Minibinder design against a copper amine oxidase N-terminal domain-containing protein

A tryptophan on a beta strand is the landmark of this site, with small hydrophobic side chains beside it and acidic residues farther along. The target is a copper amine oxidase N-terminal domain-containing protein from Sinanaerobacter chloroacetimidivorans, and the binder is a helical protein of 64 residues. All structures and effects on binding described here are computed, not measured.

Target sequence: MTDVIAQSSEIKVKYNGTYLTFDQPPVNQDGSVLVPMKVIFEAIGAALTWDPAEKKVTAILGDKTIVLVIGNQTATVNGVPQTLSVPAKLINSRTMVPVRFVSESLDADVSWDQTTKTVIIKN

Starting binder: QNKMEKNKDAYAMLFVMYIQLMREKRRGNKKKLREVKKMMEEFLEEYAENEEARKEVEEMMKML

Predicted structure:
Amino acid sequence: MTDVIAQSSEIKVKYNGTYLTFDQPPVNQDGSVLVPMKVIFEAIGAALTWDPAEKKVTAILGDKTIVLVIGNQTATVNGVPQTLSVPAKLINSRTMVPVRFVSESLDADVSWDQTTKTVIIKN
Amino acid sequence: QNKMEKNKDAYAMLFVMYIQLMREKRRGNKKKLREVKKMMEEFLEEYAENEEARKEVEEMMKML
């Protein structure tokens, strides 16, 4: 069966009034909603680095240092281990993480605009 | 309305609801938590056929 990929409406991110490119939309994987970490964390001011040898992402957000490794179900926040509902993974070369982990790590005002299909982030 | 597009909308809304829930719980903002609960109830009504998204919202409701 040839699956016709329906032309998806683009989910947009608006950060403090400015639209950002959202090049990997949220997906469901193994019962968990995964979201692109980089676009979200950079929008709120995090500095991200990638170690390709270890497949490791380090995000610095204020006084928080967040570390995840692709394929590993354990992340750390300031060295304290946290268990992800599924391992972090790469989808279309984007680091995707469970939405619950992101929500526990952020302190930002977010909302959804159904008309424009936009996630609105204000900090 | 395309089912795949409706599912993508649902996942974006889940993202928003999770962040709102966690933030307003930390802040102790009961008024905002009531607003998040209403958004979850409307979500359950609109996206009843998306079993995975429904289960996520049901888990979030246990945290209120």
């Amino acid at each position: 069966m040839t699956d016709v990929i329906a032309q998806s409406s683009e989910i947009k991110v608006k950060y403090n009034g400015t639209y950002l490119t959202f090049d990997q939309p949220p997906v469901n994987q193994d019962g968990s909603v995964l979201v692109p970490m980089k676009v979200i964390f950079e929008a709120i001011g995090a500095a991200l680095t990638w170690d390709p040898a270890e497949k490791k992402v380090t995000a610095i957000l204020g006084d928080k240092t967040i570390v995840l490794v692709i394929g590993n179900q354990t992340a750390t926040v300031n060295g304290v281990p946290q268990t992800l509902s599924v391992p972090a993974k790469l989808i279309n070369s984007r680091t995707m993480v469970p939405v619950r982990f992101v929500s526990e790590s952020l302190d930002a005002d977010v909302s959804w605009d159904q008309t424009t299909k936009t996630v609105i982030i204000k900090n | 309305q395309n089912k795949m597009e409706k599912n993508k909308d649902a996942y974006a809304m889940l993202f928003v609801m999770y962040i709102q829930l966690m933030r307003e719980k930390r802040r102790g903002n009961k008024k905002k938590l009531r607003e998040v609960k209403k958004m979850m109830e409307e979500f359950l009504e609109e996206y009843a056929e998306n079993e995975e998204a429904r289960k996520e919202v049901e888990e979030m409701m246990k945290m209120l």

The binder lays helix 1 across the site, from the target's Trp112, over a hydrophobic patch that includes Val99, Val110 and Val119, to its Asp107. Binder helix 3 touches the target's Asn28. Each step changes the working design, the best so far, and is compared with it.

The first step is Val16Leu, and predicted affinity decreases. Binder Val16, midway along helix 1, sits against the target's Val110, Ser111, Trp112 and Val119. Leucine is only one carbon larger but may reach too far for this space. That is uncertain, because the variant has no reliable modelled pose. Valine stays.

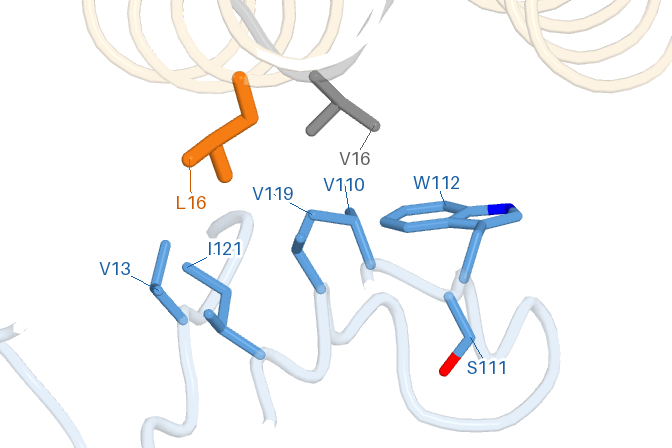
Val16Leu near target Val110, Trp112 and Val119, with the old side chain gray, the new one orange and target residues blue. Dashes in these pictures mark polar contacts in a single prediction; the text goes by what most predictions agree on, which may be fewer bonds.

Val16Trp/Arg23Phe/Glu52Asp comes out behind in the prediction, and its placement on the target is unreliable. Tryptophan may crowd the valine's space, phenylalanine cannot replace binder Arg23's salt bridge to target Asp107, and aspartate shortens the helix 3 side chain that touches target Asn28. Any of these could contribute, and none is kept.

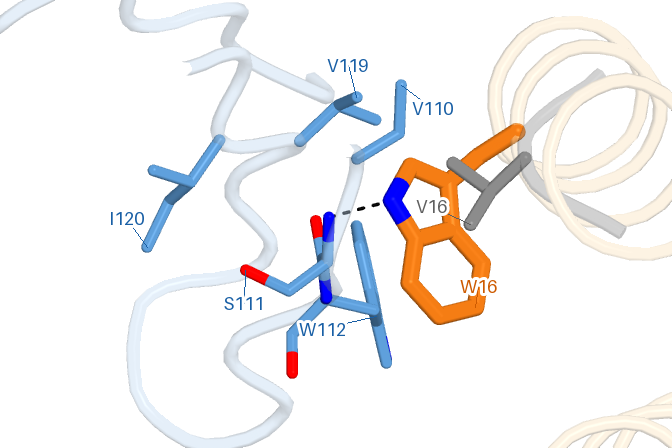
Val16Trp beside target Val110, Ser111, Trp112 and Val119.

Asp9Tyr/Met22Phe gives a predicted gain and becomes the working design. Early in helix 1, Tyr9 gives up the aspartate's hydrogen bond to target Gln114 and salt bridge to Lys117, but still lies against Trp112 and Lys117 and now reaches Ile11. Farther along, Phe22 keeps the methionine's contacts with target Ser103 and Glu104 and adds Arg100. Broader packing by either ring could explain the gain.

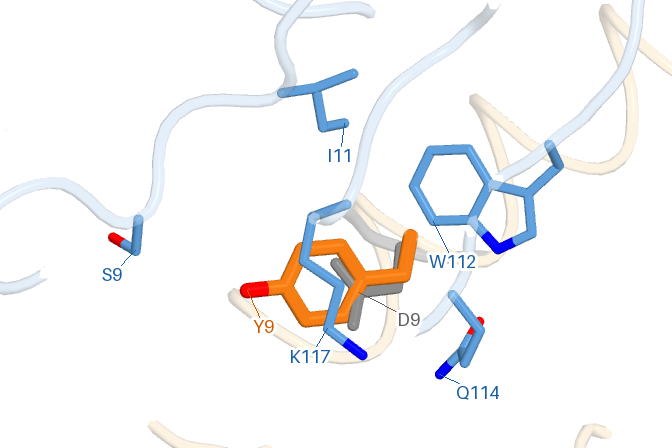
Asp9Tyr among target Ile11, Trp112, Gln114 and Lys117.

With Ile19Ser, the modelled interaction gets stronger, and the change is carried forward. Binder Ile19, in helix 1, rests on target Ser103, Leu106 and Val110. Serine loses Leu106, retains Val110 and forms a hydrogen bond to Ser103. Binder Phe15 also shifts, gaining target Val110 and Ile121 while leaving Val102. A small polar residue may both satisfy the target's hydroxyl and let the helix settle differently.

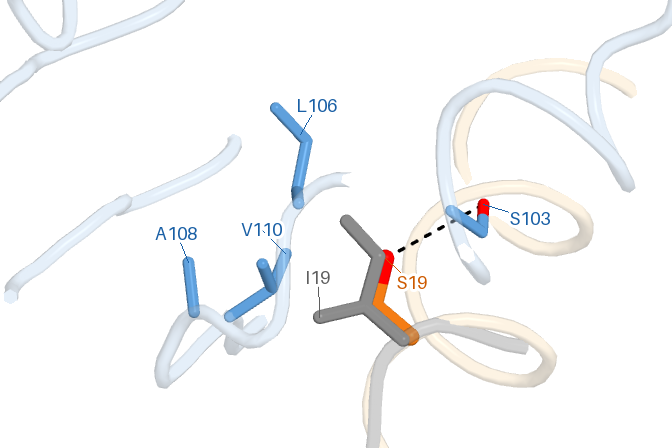
Ile19Ser with target Ser103, Leu106 and Val110.

Val16Phe/Glu52His brings a large predicted loss and is dropped. A rigid ring replaces the valine beside target Trp112, and histidine replaces the glutamate resting on target Asn28 and Gly31. Crowding at binder position 16 would fit the earlier steps, but the model finds no trustworthy pose and the two effects cannot be separated.

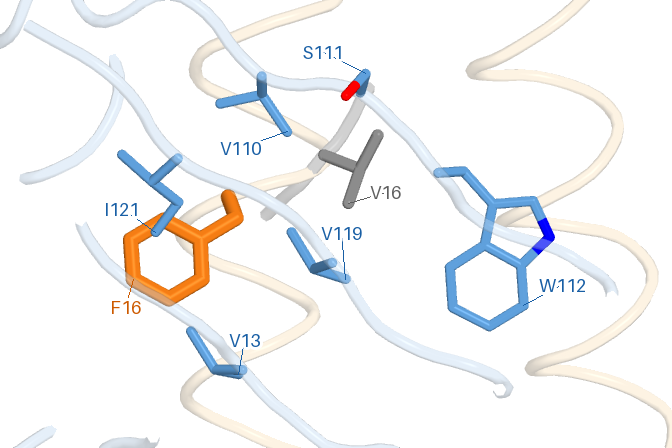
Val16Phe near target Val110, Trp112 and Val119.

Val16Tyr alone is predicted to weaken binding sharply, so valine remains. Again the binder cannot be placed with confidence. Here the loss belongs to this one position, and the simplest inference is that the space against target Val110, Trp112 and Val119 has no room for a larger side chain.

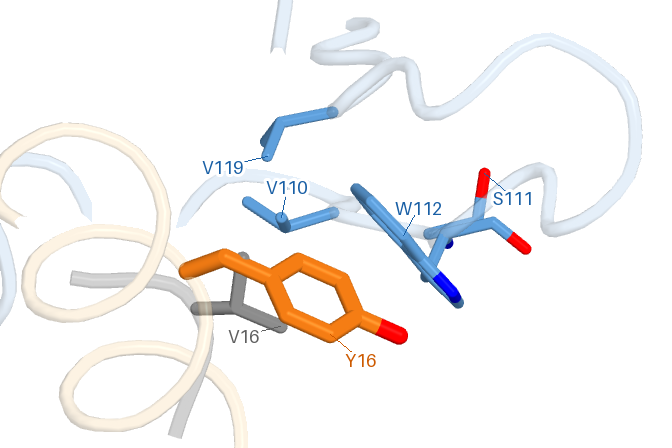
Val16Tyr against target Val110, Ser111, Trp112 and Val119.

Met13Lys increases predicted affinity and joins the working design. Binder Met13, in helix 1, lies on target Trp112. Lysine preserves that contact and adds a hydrogen bond to target Gln114. It probably suits this spot because its hydrocarbon stem can cover the ring while its amino group reaches a polar partner.

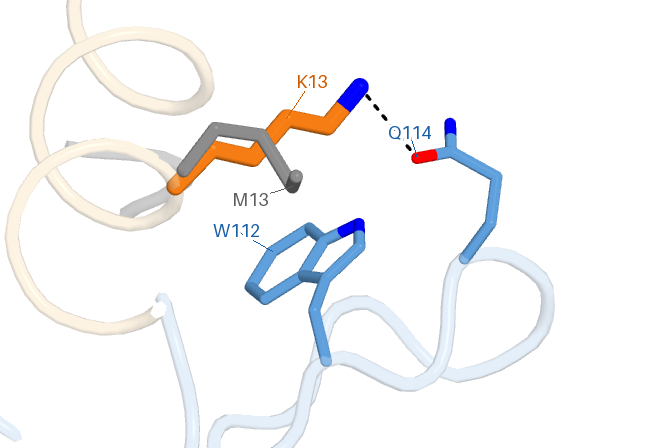
Met13Lys beside target Trp112 and Gln114.

Phe22Leu weakens the modelled interaction and is set aside. Leucine still touches target Ser103 and Glu104 but loses Arg100. This suggests that the ring's reach, or its flat face against the arginine, offers something that a smaller hydrophobic residue does not.

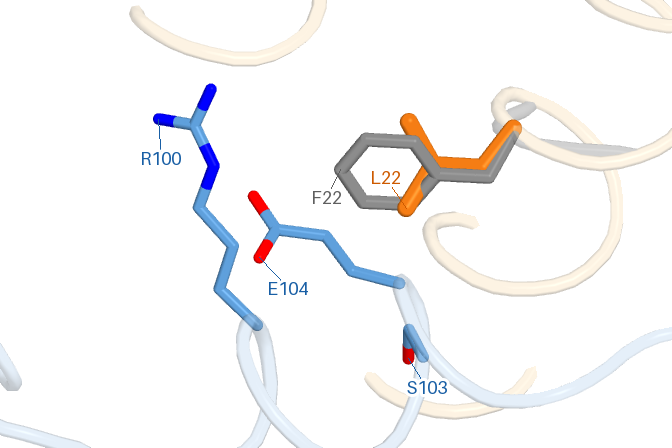
Phe22Leu with target Arg100, Ser103 and Glu104.

For Tyr11Met/Asn29Asp/Asn50Phe, the result is a predicted loss. Binder Tyr11, in helix 1, covers target Pro26, Val27, Asn28 and Val33, and methionine keeps all but Val27. The other two changes lie in binder loops and make no lasting contact before or after. The hydrogen bond from binder Lys13 to target Gln114 also disappears. The working design stands.

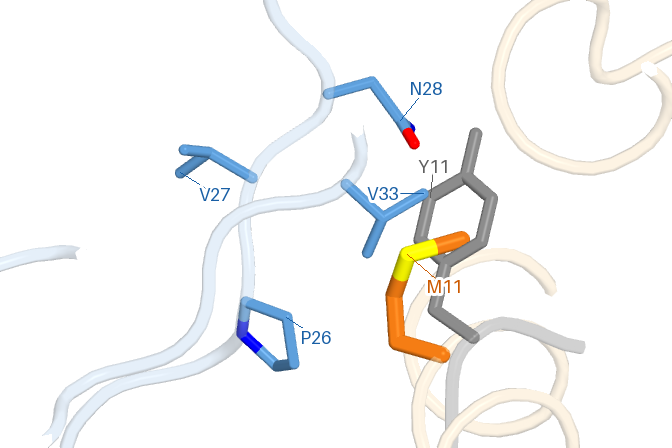
Tyr11Met over target Pro26, Val27, Asn28 and Val33.

Tyr11Met by itself also comes out behind in the prediction and is not kept. This time the methionine holds on to target Pro26 but trades Val27, Asn28 and Val33 for the target's Phe22 and Val35. The flexible chain finds other partners, yet apparently fits this surface less well than the broad tyrosine ring.

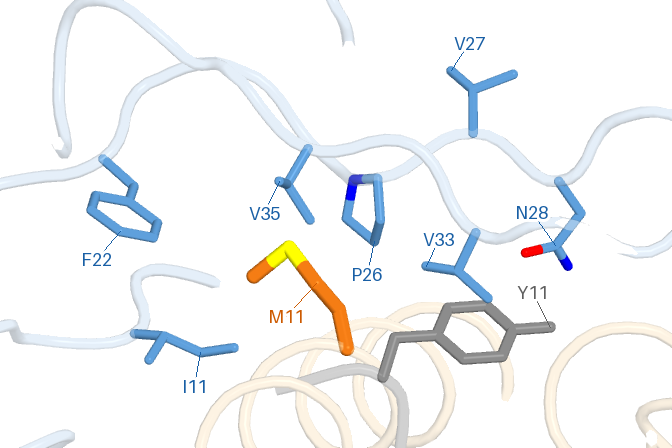
Tyr11Met among target Phe22, Pro26, Val27, Asn28, Val33 and Val35.

With Glu5Tyr/Phe15Tyr/Phe22Val, predicted affinity decreases steeply, and all three changes are discarded. Binder Glu5, near the start of helix 1, only grazes the target, and tyrosine finds no steady partner there. Tyr15 stays in the hydrophobic patch and gains target Val102, but loses Leu106 and a backbone hydrogen bond to Ser103. Val22 retains only target Glu104. Burying a hydroxyl and removing the ring at position 22 are both plausible costs.

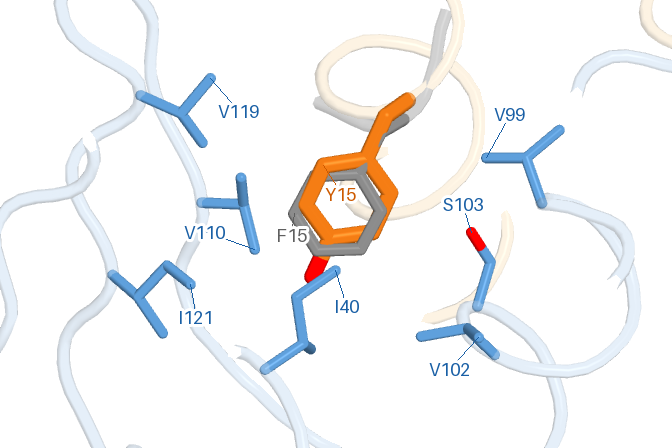
Phe15Tyr among target Ile40, Val99, Val102, Val110 and Val119.

Asn7Glu/Tyr11Met is predicted to weaken binding, leaving the working design as it is. In helix 1, Asn7 has no lasting contact, and glutamate merely brushes target Pro26 and Asn28. Met11 touches the target's Phe22, Pro26, Val33 and Val35 but misses Val27 and Asn28. Losing the tyrosine is the likely cause, given its effect alone.

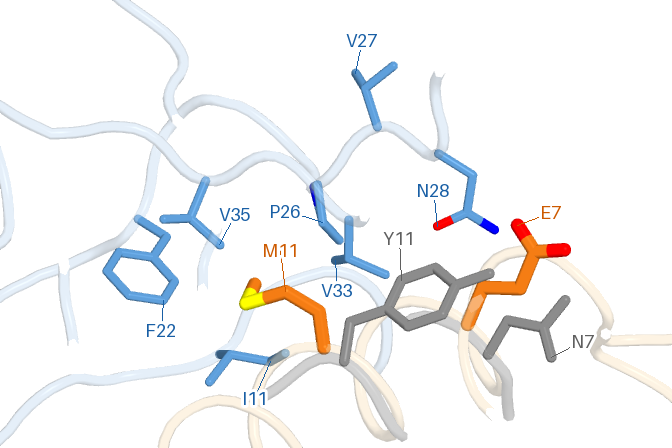
Asn7Glu and Tyr11Met near target Pro26, Val27, Asn28 and Val33.

Glu5Leu/Arg26Glu/Glu52Asp makes the modelled interaction much weaker and is rejected. Leu5 picks up target Glu10, and Asp52 keeps the glutamate's contacts with target Asn28 and Gly31. Late in helix 1, however, Glu26 loses the arginine's salt bridge to target Asp107 and hydrogen bond to the backbone of Glu104. Reversing the charge beside these acidic residues is the likeliest cause, though it is not tested alone.

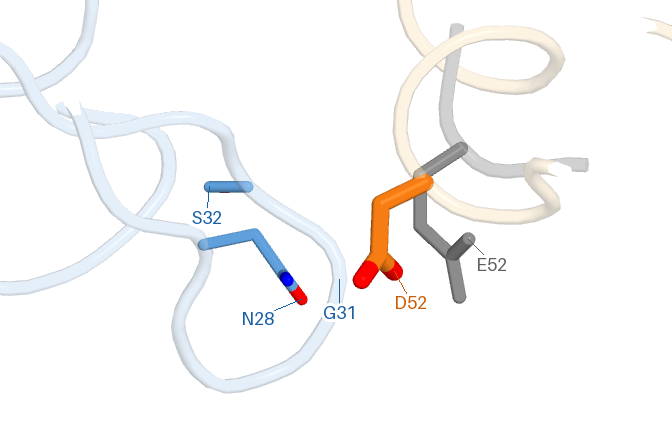
Glu52Asp beside target Asn28, Gly31 and Ser32.

Glu56His leaves predicted affinity about the same and is not adopted. In helix 3, the glutamate only skims target Val33 and Val99, and histidine skims these along with Gly31 and Ser32. The position seems too peripheral for this swap to matter.

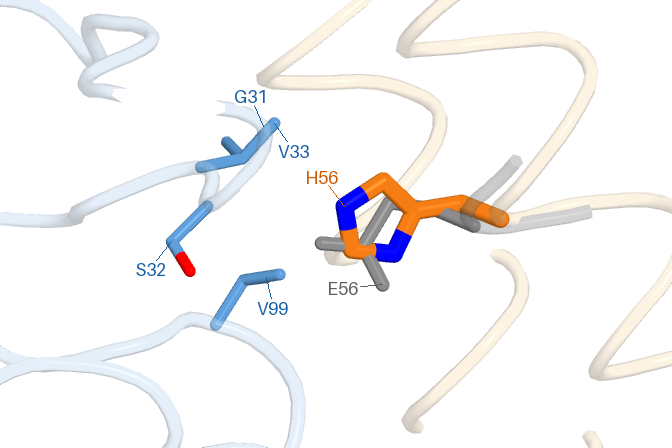
Glu56His near target Gly31, Ser32, Val33 and Val99.

Lys13Gln/Leu14Ala/Phe22Met produces a predicted loss and is not carried forward. Each of these helix 1 changes removes something. Gln13 stays on target Trp112 but lacks the hydrogen bond to Gln114, Ala14 loses the leucine's contact with target Val33, and Met22 no longer reaches target Arg100. Their separate costs are unknown.

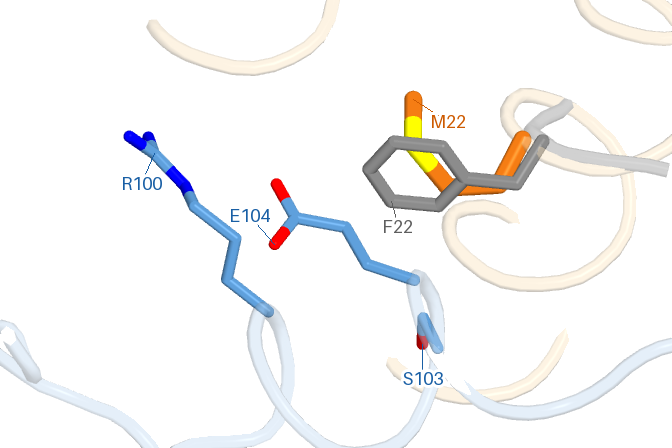
Phe22Met with target Arg100, Ser103 and Glu104.

Lys8Gln/Tyr9Glu/Glu24Ala comes out ahead in the prediction and becomes the working design. In helix 1, Gln8 keeps target Pro25 but loses the lysine's contacts with Ser9. Glu9 gives up the tyrosine's contacts with target Ser8, Ile11 and Lys117, stays on Trp112 and forms a hydrogen bond to Gln114. Position 24 has no steady contact either way, but binder Arg27 gains a salt bridge to target Asp107. Alanine may favor the helix or free that arginine from a nearby negative charge, although no one change can be credited.

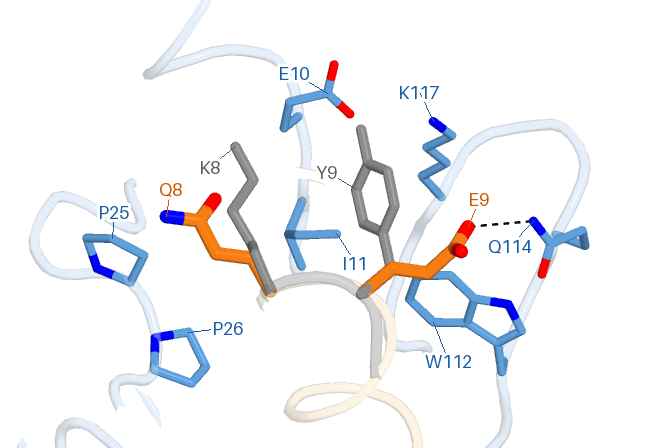
Lys8Gln and Tyr9Glu near target Pro25, Trp112, Gln114 and Lys117.

This is the best design overall, with a confidently modelled interface and a large predicted gain over the start, from which it differs by Lys8Gln/Asp9Glu/Met13Lys/Ile19Ser/Met22Phe/Glu24Ala.

Final binder: QNKMEKNQEAYAKLFVMYSQLFRAKRRGNKKKLREVKKMMEEFLEEYAENEEARKEVEEMMKML

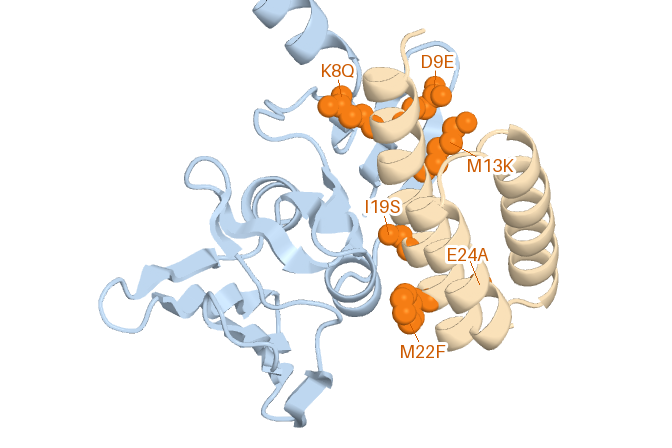
The whole final complex, with the target pale blue, the binder pale orange and side chains that differ from the start as orange spheres.

The predictions favor a binder whose first helix carries the interface. At its center they favor Val16 against target Val110, Trp112 and Val119, and Phe15 in the hydrophobic patch, though the only change to Phe15 comes with others. On the flanks they favor aromatic rings, with binder Tyr11 over target Pro26 through Asn28 and binder Phe22 reaching target Arg100. A small hydrogen-bonding residue suits position 19, facing target Ser103. Position 13 favors a long side chain with a polar tip that spans target Trp112 and Gln114, and binder Glu9 does the same, with less direct support. Binder Arg23, Arg26 and Arg27 supply positive charge around target Asp107. The predictions argue against anything larger than valine at position 16, against giving up the rings at 11 and 22 and, more tentatively, against a hydroxyl at 15 or a negative charge at 26.